The binder covers a patch of its target, the toxin component of a Gordonia toxin-antitoxin system, where an N-terminal strand runs beside helices. The patch offers exposed backbone, a cluster of hydrophobic side chains and acidic residues on either side. Everything said here about structures and binding comes from computational prediction, not measurement.

Target sequence: MLIDWSSEFDDFLTRLEESAAAGNAVDRLRLDLLLAELQVLADLEEPPVVESATLKRVRQSKRYVVWRVSHPYREGVAVRLIVWFPDDAHVVVALFSGDKARMGDVFYDSVGPRADVAIEAWKRQTETERGEG

Starting minibinder, 90 residues: RMSREFRQAFWNVILLAGKNYPNNKEFIELIELAQELVRKYDKNGKSKEDKEDLKRVFEELKEAFEKHSGKGTEAAIKLIDALLEILDKQ

In silico complex, binder last:
């Protein structure tokens, strides 16, 4: 699938890339793990129906069916990527990301409302682009 | 820094190559070179010389996708053409 993303995810990815390029070894590992998670999404032929080891439902999100991508266990890092699959089955939207090992439970405190905001913003932007048409 | 539109298109090209040609030496080398040239172009103030070097590697990458003609070739070409168009506007 092709990957679209929110401004929030774009800012996160940009800051992570800059930190890794500056020589931060932990952020280099986080970036490598995030890219592997993006590859899991790219490798999908269609939106998921059932959970897997790397792709699980976010139960806190009630308006939209939202998923999280994870990597196999690595000591000291737990990169999580929050995504949404629009009705058009050719695109997945990366909403935001973070390191659960750094942030702990705070990462999940607002995941549902945060995902809703990101999805609504992406939909407004996409509707404008289609309207340009 | 490169635009969001550019970064998003470029990452999708990288991911398409990884999906369809995960161990192909030609794609690995072209993508590594493209990533280096993007950084150089951005870091050096988007010079005309660096832009032409970057455009050249994007054309080579497009030719590689066309040559292998696998799944995702049409999508990759469309994304690379978008990258080239963005560079022409800078």

The binder initially makes most of its contacts through its first helix. Its Arg4, Gln8 and Asn12 meet the target's strand, Trp11 and Leu15 rest on the hydrophobic cluster, and Arg7 and Lys19 form salt bridges. Each mutant is made from, and compared with, the best design so far.

## Mutant 1: positions 8 and 15

Gln8Arg and Leu15Ala give a far poorer predicted binder. Arg8 turns a hydrogen bond with target Asp4 into a salt bridge. But where Leu15 nestled against target Ile3, Leu38, Gln39 and Ala42, alanine only grazes the last two. Lost hydrophobic packing is a likely cost, though neither mutation is tested alone.

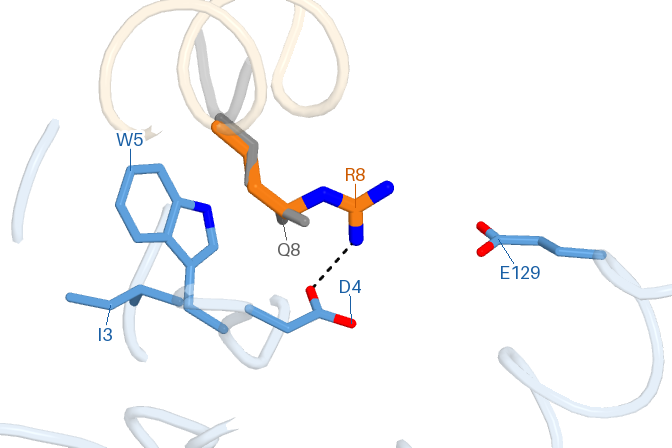
Gln8Arg is shown with the old side chain gray, the new one orange, and target Ile3, Asp4, Trp5 and Glu129 blue. Here and below, any dashes link polar atoms that lie close in one sampled model; a bond that most other predictions lack is treated as absent in the text.

## Mutant 2: positions 1 and 12

With Arg1Lys and Asn12Tyr, the design is a much poorer predicted binder, and it cannot be reliably placed on the target. Arg1 lay against target Thr14, while Asn12 hydrogen-bonded to the backbone of target Ile3. A bulky tyrosine may fit badly so close to the strand.

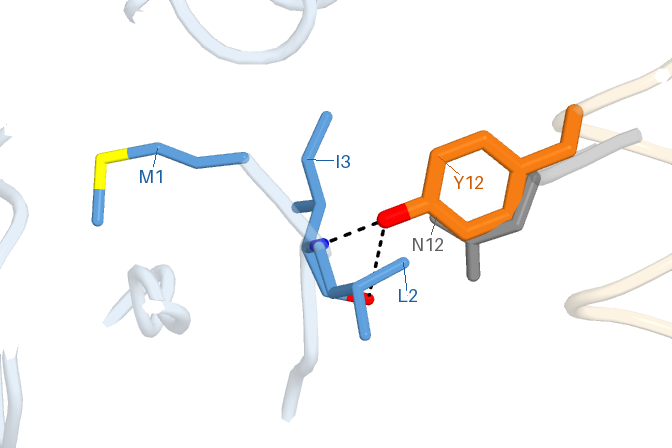
Asn12Tyr appears with target Met1, Leu2 and Ile3.

## Mutant 3: positions 11, 19 and 39

Trp11Tyr, Lys19Arg and Arg39Leu make a better predicted binder, and all three are carried forward. Tyr11 keeps tryptophan's contacts with target Trp5, Glu17 and Leu35, adds Leu13, and hydrogen-bonds to Glu17. A ring tipped with a hydroxyl plausibly suits this boundary between hydrophobic and acidic surface. Arg19 repeats lysine's contacts, and position 39, in the second helix, makes no lasting contact before or after. The credit cannot be divided among them.

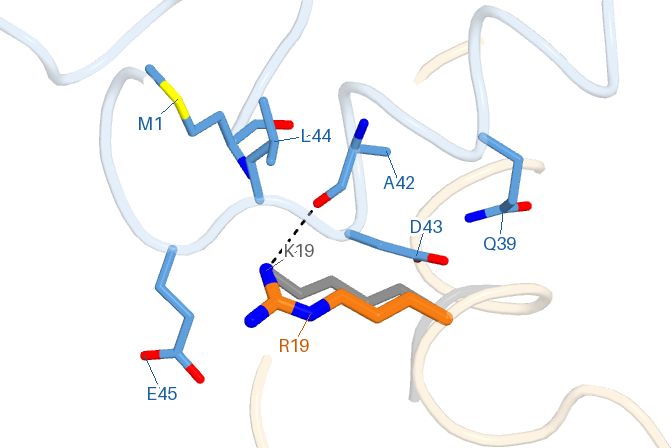
Lys19Arg is shown near target Ala42, Asp43 and Glu45.

## Mutant 4: positions 4 and 19

Arg4Gln with Arg19Asn is a poorer predicted binder. Gln4 still holds the backbone of target Trp5 but gives up a salt bridge to Asp4 and hydrogen bonds to Ser7 and Gln125. Asn19 loses the salt bridge to target Glu45, and its backbone bond shifts from Ala42 to Gln39. Binder Leu15 also sheds contacts, suggesting a less well seated helix.

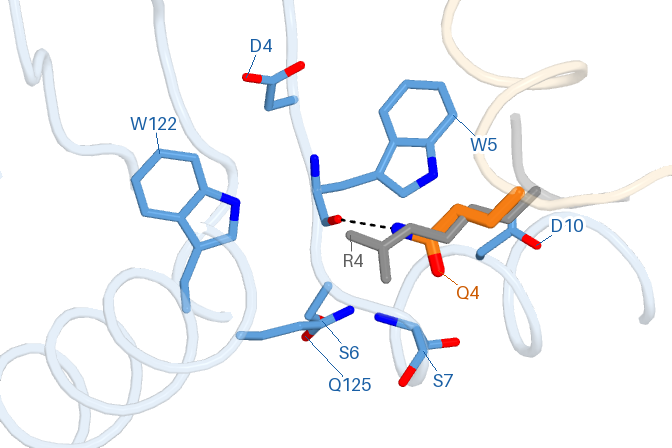
Arg4Gln is drawn with target Asp4, Trp5, Ser7 and Gln125.

## Mutant 5: positions 8, 12 and 16

Combining Gln8Met, Asn12Met and Leu16Phe yields a far poorer predicted binder. The methionines lose the hydrogen bonds to target Asp4 and to the backbone of Trp5 and Ile3, which may leave the strand's polar groups without partners. Phe16 loses leucine's faint contact with target Leu2, and binder Leu15 packs less extensively.

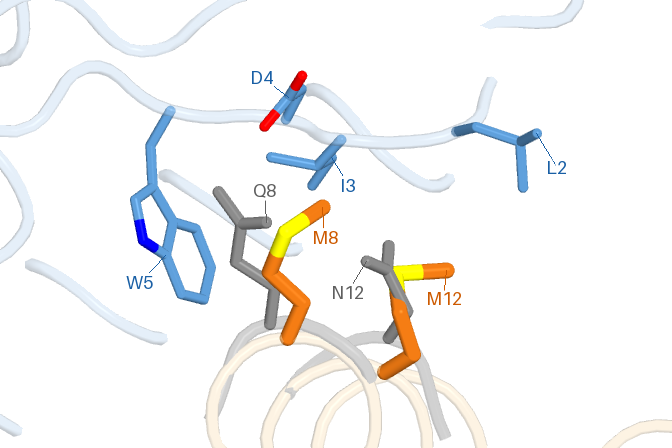
Gln8Met and Asn12Met appear alongside target Leu2, Ile3, Asp4 and Trp5.

## Mutant 6: positions 7 and 8

The Arg7Leu and Gln8Arg mutant is a much poorer predicted binder. Arg7 formed a salt bridge with target Asp10 and a hydrogen bond with Thr14, whereas leucine merely brushes them. Arg8 gains salt bridges to target Asp4 and Glu129, so the lost polar contacts at position 7 are the more obvious suspect.

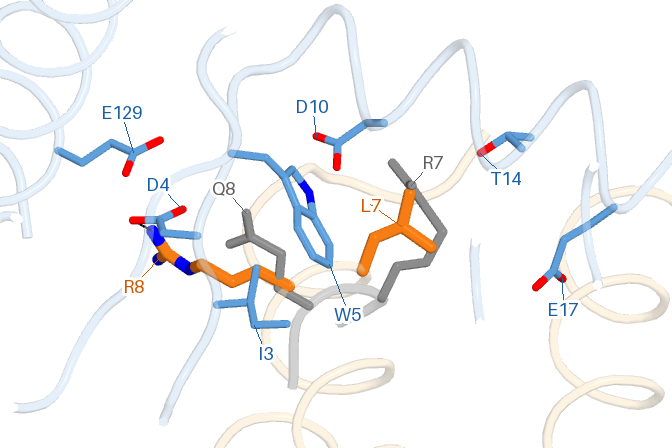
Arg7Leu and Gln8Arg are shown with target Asp4, Asp10, Thr14 and Glu129.

## Mutant 7: positions 1 and 15

Arg1Asp and Leu15Met produce a far poorer predicted binder. In the best design so far, Arg1 pairs with target Asp10 and Asp11. Aspartate makes no stable contact and may be repelled by them. Met15 retains most of leucine's contacts but misses target Ile3, so either mutation could contribute.

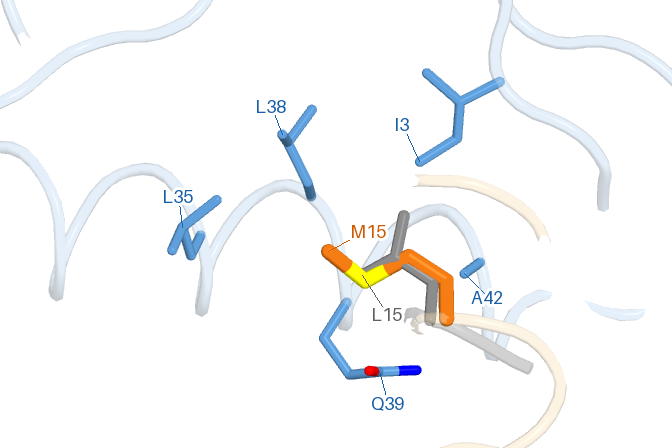
Leu15Met is drawn among target Ile3, Leu38, Gln39 and Ala42.

## Mutant 8: positions 11, 15 and 16

Together, Tyr11Trp, Leu15Met and Leu16Ile make a much poorer predicted binder. The modelled complex is too uncertain to show new contacts. Removing the hydroxyl that bonded to target Glu17 while reshaping the side chain beside target Leu38 may disturb the center of the interface.

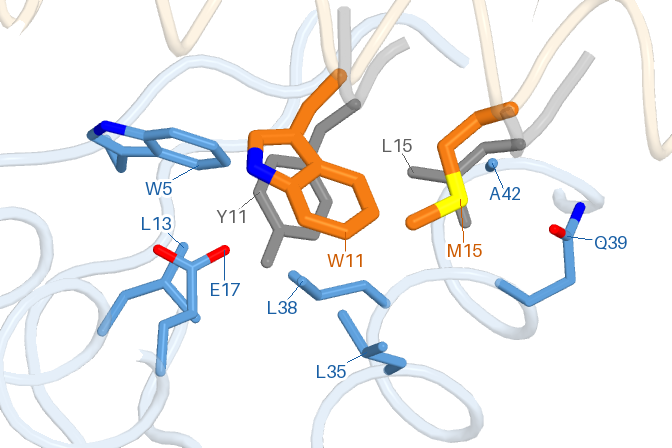
Tyr11Trp and Leu15Met appear with target Trp5, Glu17, Leu35 and Leu38.

## Mutant 9: positions 4, 12 and 19

Arg4Leu, Asn12Asp and Arg19Ile leave a far poorer predicted binder, with no dependable docking position. The arginines had formed salt bridges with target Asp4 and Glu45. Removing both and adding a negative charge beside the strand probably suits this acidic surface badly.

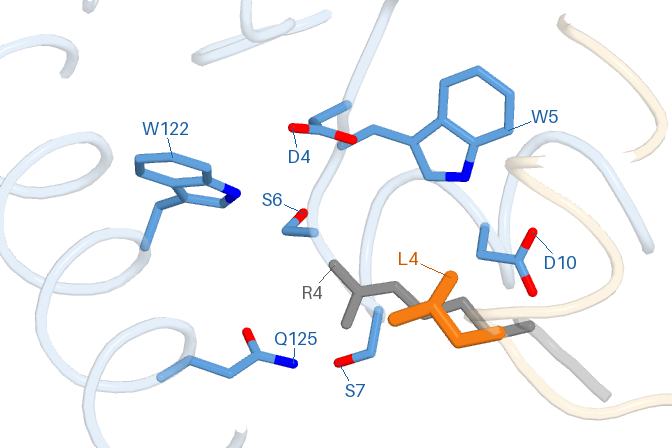
Arg4Leu is shown with target Asp4, Trp5, Ser7 and Asp10.

## Mutant 10: positions 4, 21 and 68

With Arg4Lys, Tyr21His and His68Asn, the design is about as good a predicted binder as before, and the mutations are not kept. Lys4 preserves the backbone bond to target Trp5 and the packing against Trp5 and Asp10, so arginine's other contacts appear dispensable. Binder positions 21, in a loop, and 68, in the third helix, have no persistent target contact either way.

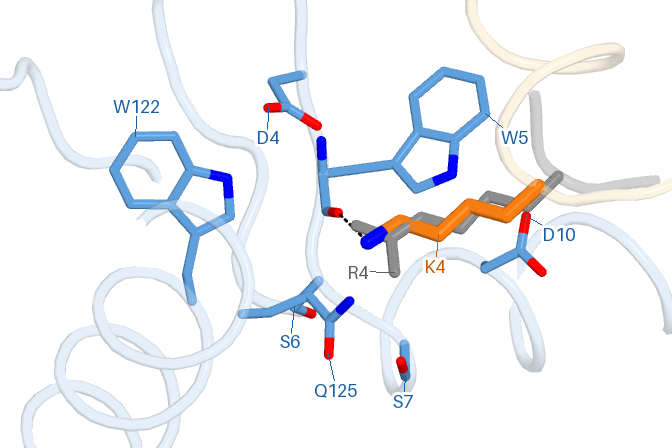
Arg4Lys is drawn with target Asp4, Trp5, Asp10 and Gln125.

## Mutant 11: positions 4, 8 and 19

Arg4Gly, Gln8Glu and Arg19Ile result in a much poorer predicted binder whose placement is unresolved. Glycine removes the side chain that lay on target Trp5 and may loosen the helix. Glutamate would bring a like charge toward target Asp4, and isoleucine cannot form a salt bridge with Glu45.

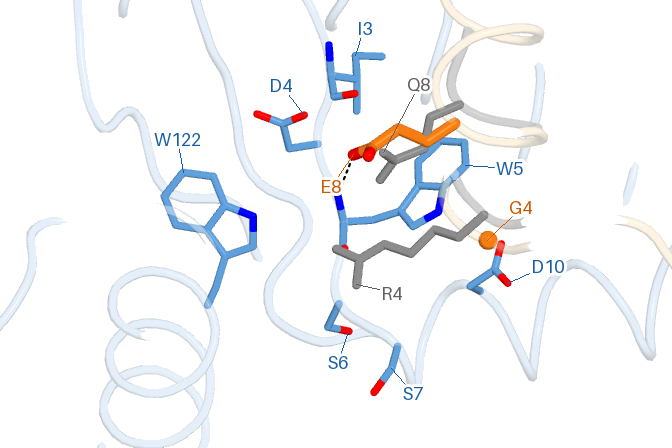
Arg4Gly and Gln8Glu appear with target Asp4, Trp5 and Asp10.

## Mutant 12: positions 7, 15 and 19

The mutant carrying Arg7Glu, Leu15Val and Arg19Gln is a far poorer predicted binder. No trustworthy arrangement emerges, so the old contacts are the only guide. The charge facing target Asp10 is reversed, the one facing Glu45 is removed, and valine may be too short to replace leucine in the hydrophobic cluster.

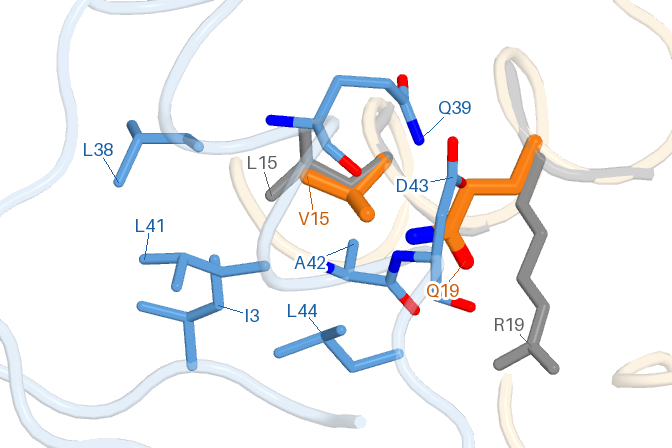
Leu15Val and Arg19Gln are overlaid on the earlier design's pose, near target Ile3, Leu38, Ala42 and Asp43.

## Mutant 13: positions 8, 11 and 12

Introducing Gln8Ile, Tyr11Met and Asn12Trp gives a much poorer predicted binder, again without a convincing complex. The old side chains hydrogen-bonded to target Asp4, Glu17 and the Ile3 backbone, respectively. Hydrophobic bulk seems a poor substitute for those directional contacts.

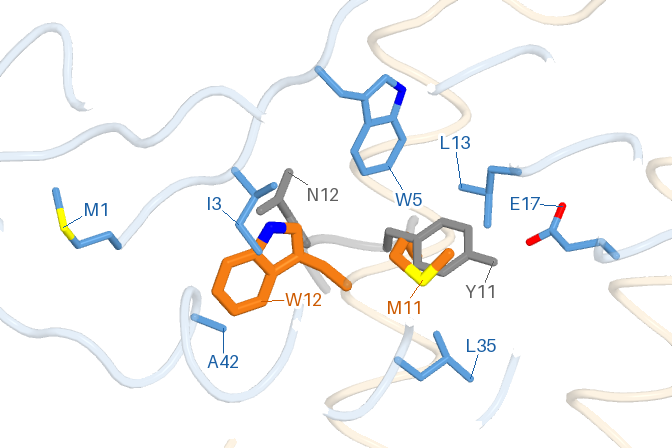
Tyr11Met and Asn12Trp are shown with target Ile3, Trp5, Glu17 and Leu35.

## Mutant 14: positions 11 and 19

Tyr11Trp plus Arg19Tyr is a far poorer predicted binder. Trp11 touches the same target residues as tyrosine but lacks its hydrogen bond to Glu17. Tyr19 trades the salt bridge with target Glu45 for a hydrogen bond and releases the Ala42 backbone, while binder Leu15 loses target Ile3. Weaker polar anchoring at both mutated sites could explain the drop.

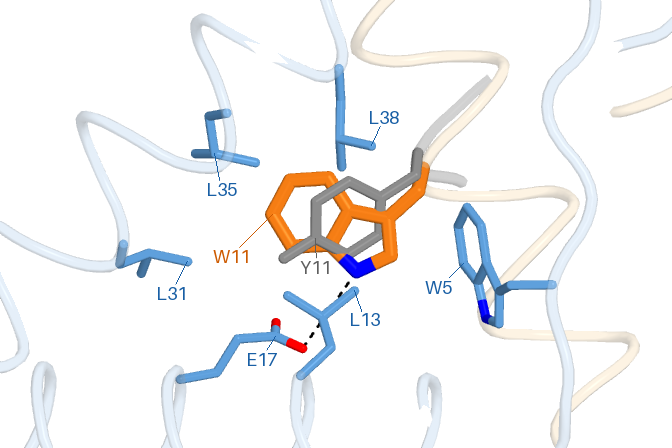
Tyr11Trp is drawn among target Trp5, Leu13, Glu17 and Leu35.

## Mutant 15: positions 1 and 57

Arg1Ser and Val57Ala give a better predicted binder, which becomes the best design so far. Ser1 forfeits the salt bridges to target Asp10 and Asp11 and only skims Thr14. Position 57, in the binder's third helix, has no regular contact in either form. The contacts do not explain the gain, but they suggest that the terminal salt bridges are unnecessary.

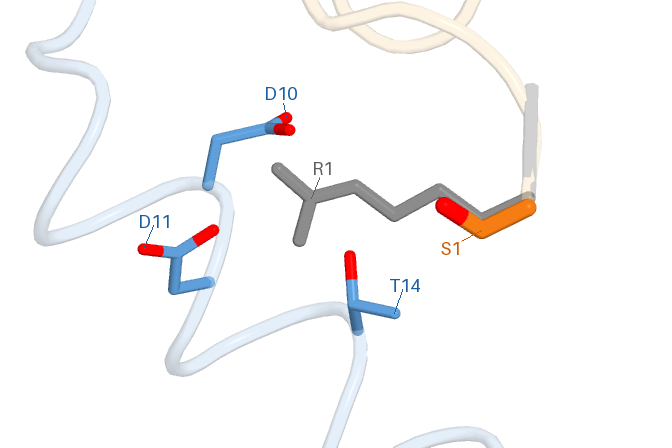
Arg1Ser appears with target Asp10, Asp11 and Thr14.

## Mutant 16: positions 4, 8 and 44

With Arg4Lys, Gln8Lys and Asn44Glu, the design is a better predicted binder, and all three are kept. Lys8 replaces a hydrogen bond to target Asp4 with a salt bridge and packs against Asp4 and Trp5. Lys4 drops salt bridges to target Asp4 and Glu129, keeps the Trp5 backbone bond and adds a hydrogen bond to Ser7. Binder position 44, in a loop, still has no lasting contact. Since Arg4Lys was part of the neutral mutant 10, Lys8 is a plausible but unproven source of the gain.

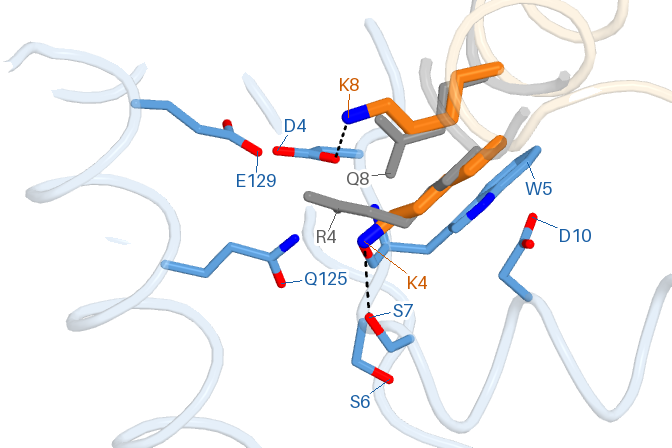
Arg4Lys and Gln8Lys are shown with target Asp4, Trp5, Ser7 and Glu129.

## Mutant 17: positions 4 and 10

Lys4Ile and Phe10Tyr make a comparable predicted binder and are not adopted. Ile4 loses lysine's hydrogen bonds but lies against target Trp5, Ser7 and Asp10. Binder Lys8 picks up a bond to the Trp5 backbone, perhaps compensating. Neither ring at binder position 10 steadily engages the target.

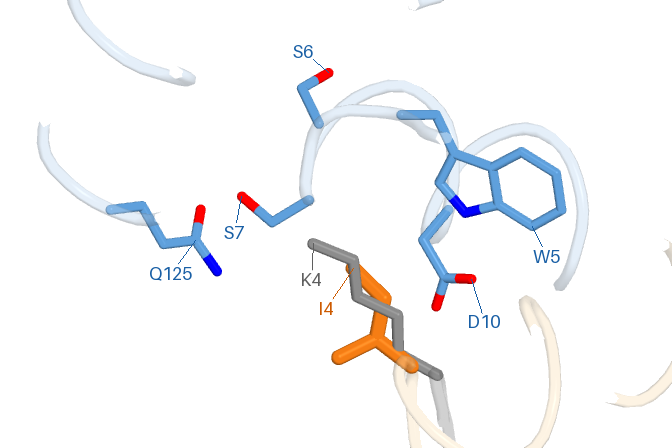
Lys4Ile is drawn with target Trp5, Ser7 and Asp10.

## Mutant 18: positions 7, 11 and 79

Arg7Leu, Tyr11Val and Leu79Met yield a poorer predicted binder. Leu7 still touches target Trp5 and Leu13 but loses the salt bridges to Asp10 and Glu17 and the hydrogen bond to Thr14. Of tyrosine's target partners, Val11 retains only Trp5. Met79, in the fourth helix, settles more firmly on target Leu2, apparently too little to offset these losses.

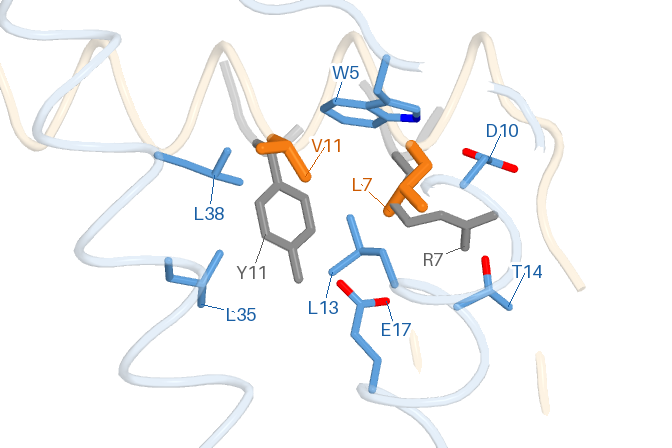
Arg7Leu and Tyr11Val appear with target Trp5, Asp10, Leu13 and Glu17.

## What this target wants

The best design overall is mutant 16, a far better predicted binder than the start, with a confidently modelled interface. It carries Arg1Ser, Arg4Lys, Gln8Lys, Trp11Tyr, Lys19Arg, Arg39Leu, Asn44Glu and Val57Ala. In this complex, its Leu39 also rests on target Ala21.

Final sequence: SMSKEFRKAFYNVILLAGRNYPNNKEFIELIELAQELVLKYDKEGKSKEDKEDLKRAFEELKEAFEKHSGKGTEAAIKLIDALLEILDKQ

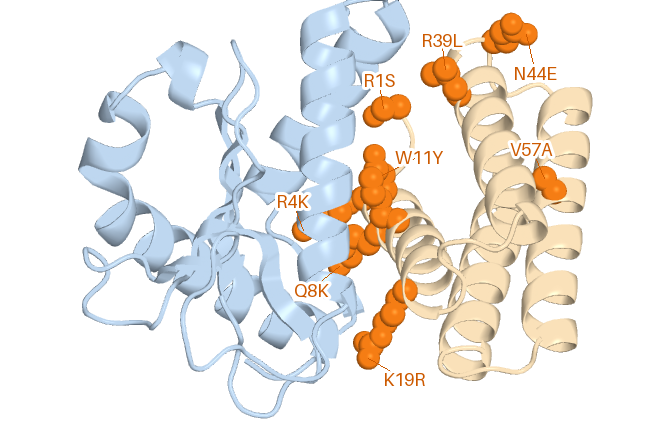
The final complex shows the target in pale blue and the binder in pale orange, with side chains that differ from the start as orange spheres.

The predictions favor a helix with a hydrophobic center and positive charges on either side, although every preference is inferred from combined mutations. At the center, they favor tyrosine at binder position 11, covering target Trp5, Leu13 and Leu35 while bonding to Glu17, and leucine at 15, fitting against target Ile3, Leu38 and Ala42. A compact asparagine at 12 supplies a partner for the target's Ile3 backbone.

On the flanks, the favored residues are arginine at 7 for target Asp10 and Glu17, lysine at 8 for target Asp4, and arginine at 19 for the backbone of target Ala42 and Leu44. Binder position 4 accepts arginine, lysine or isoleucine, and position 1 needs no charge.

The predictions argue against shrinking or reshaping the side chains at 11 and 15, putting bulky residues at 12, removing the positive charge at 7 or 19, and pointing acidic side chains at this already acidic surface.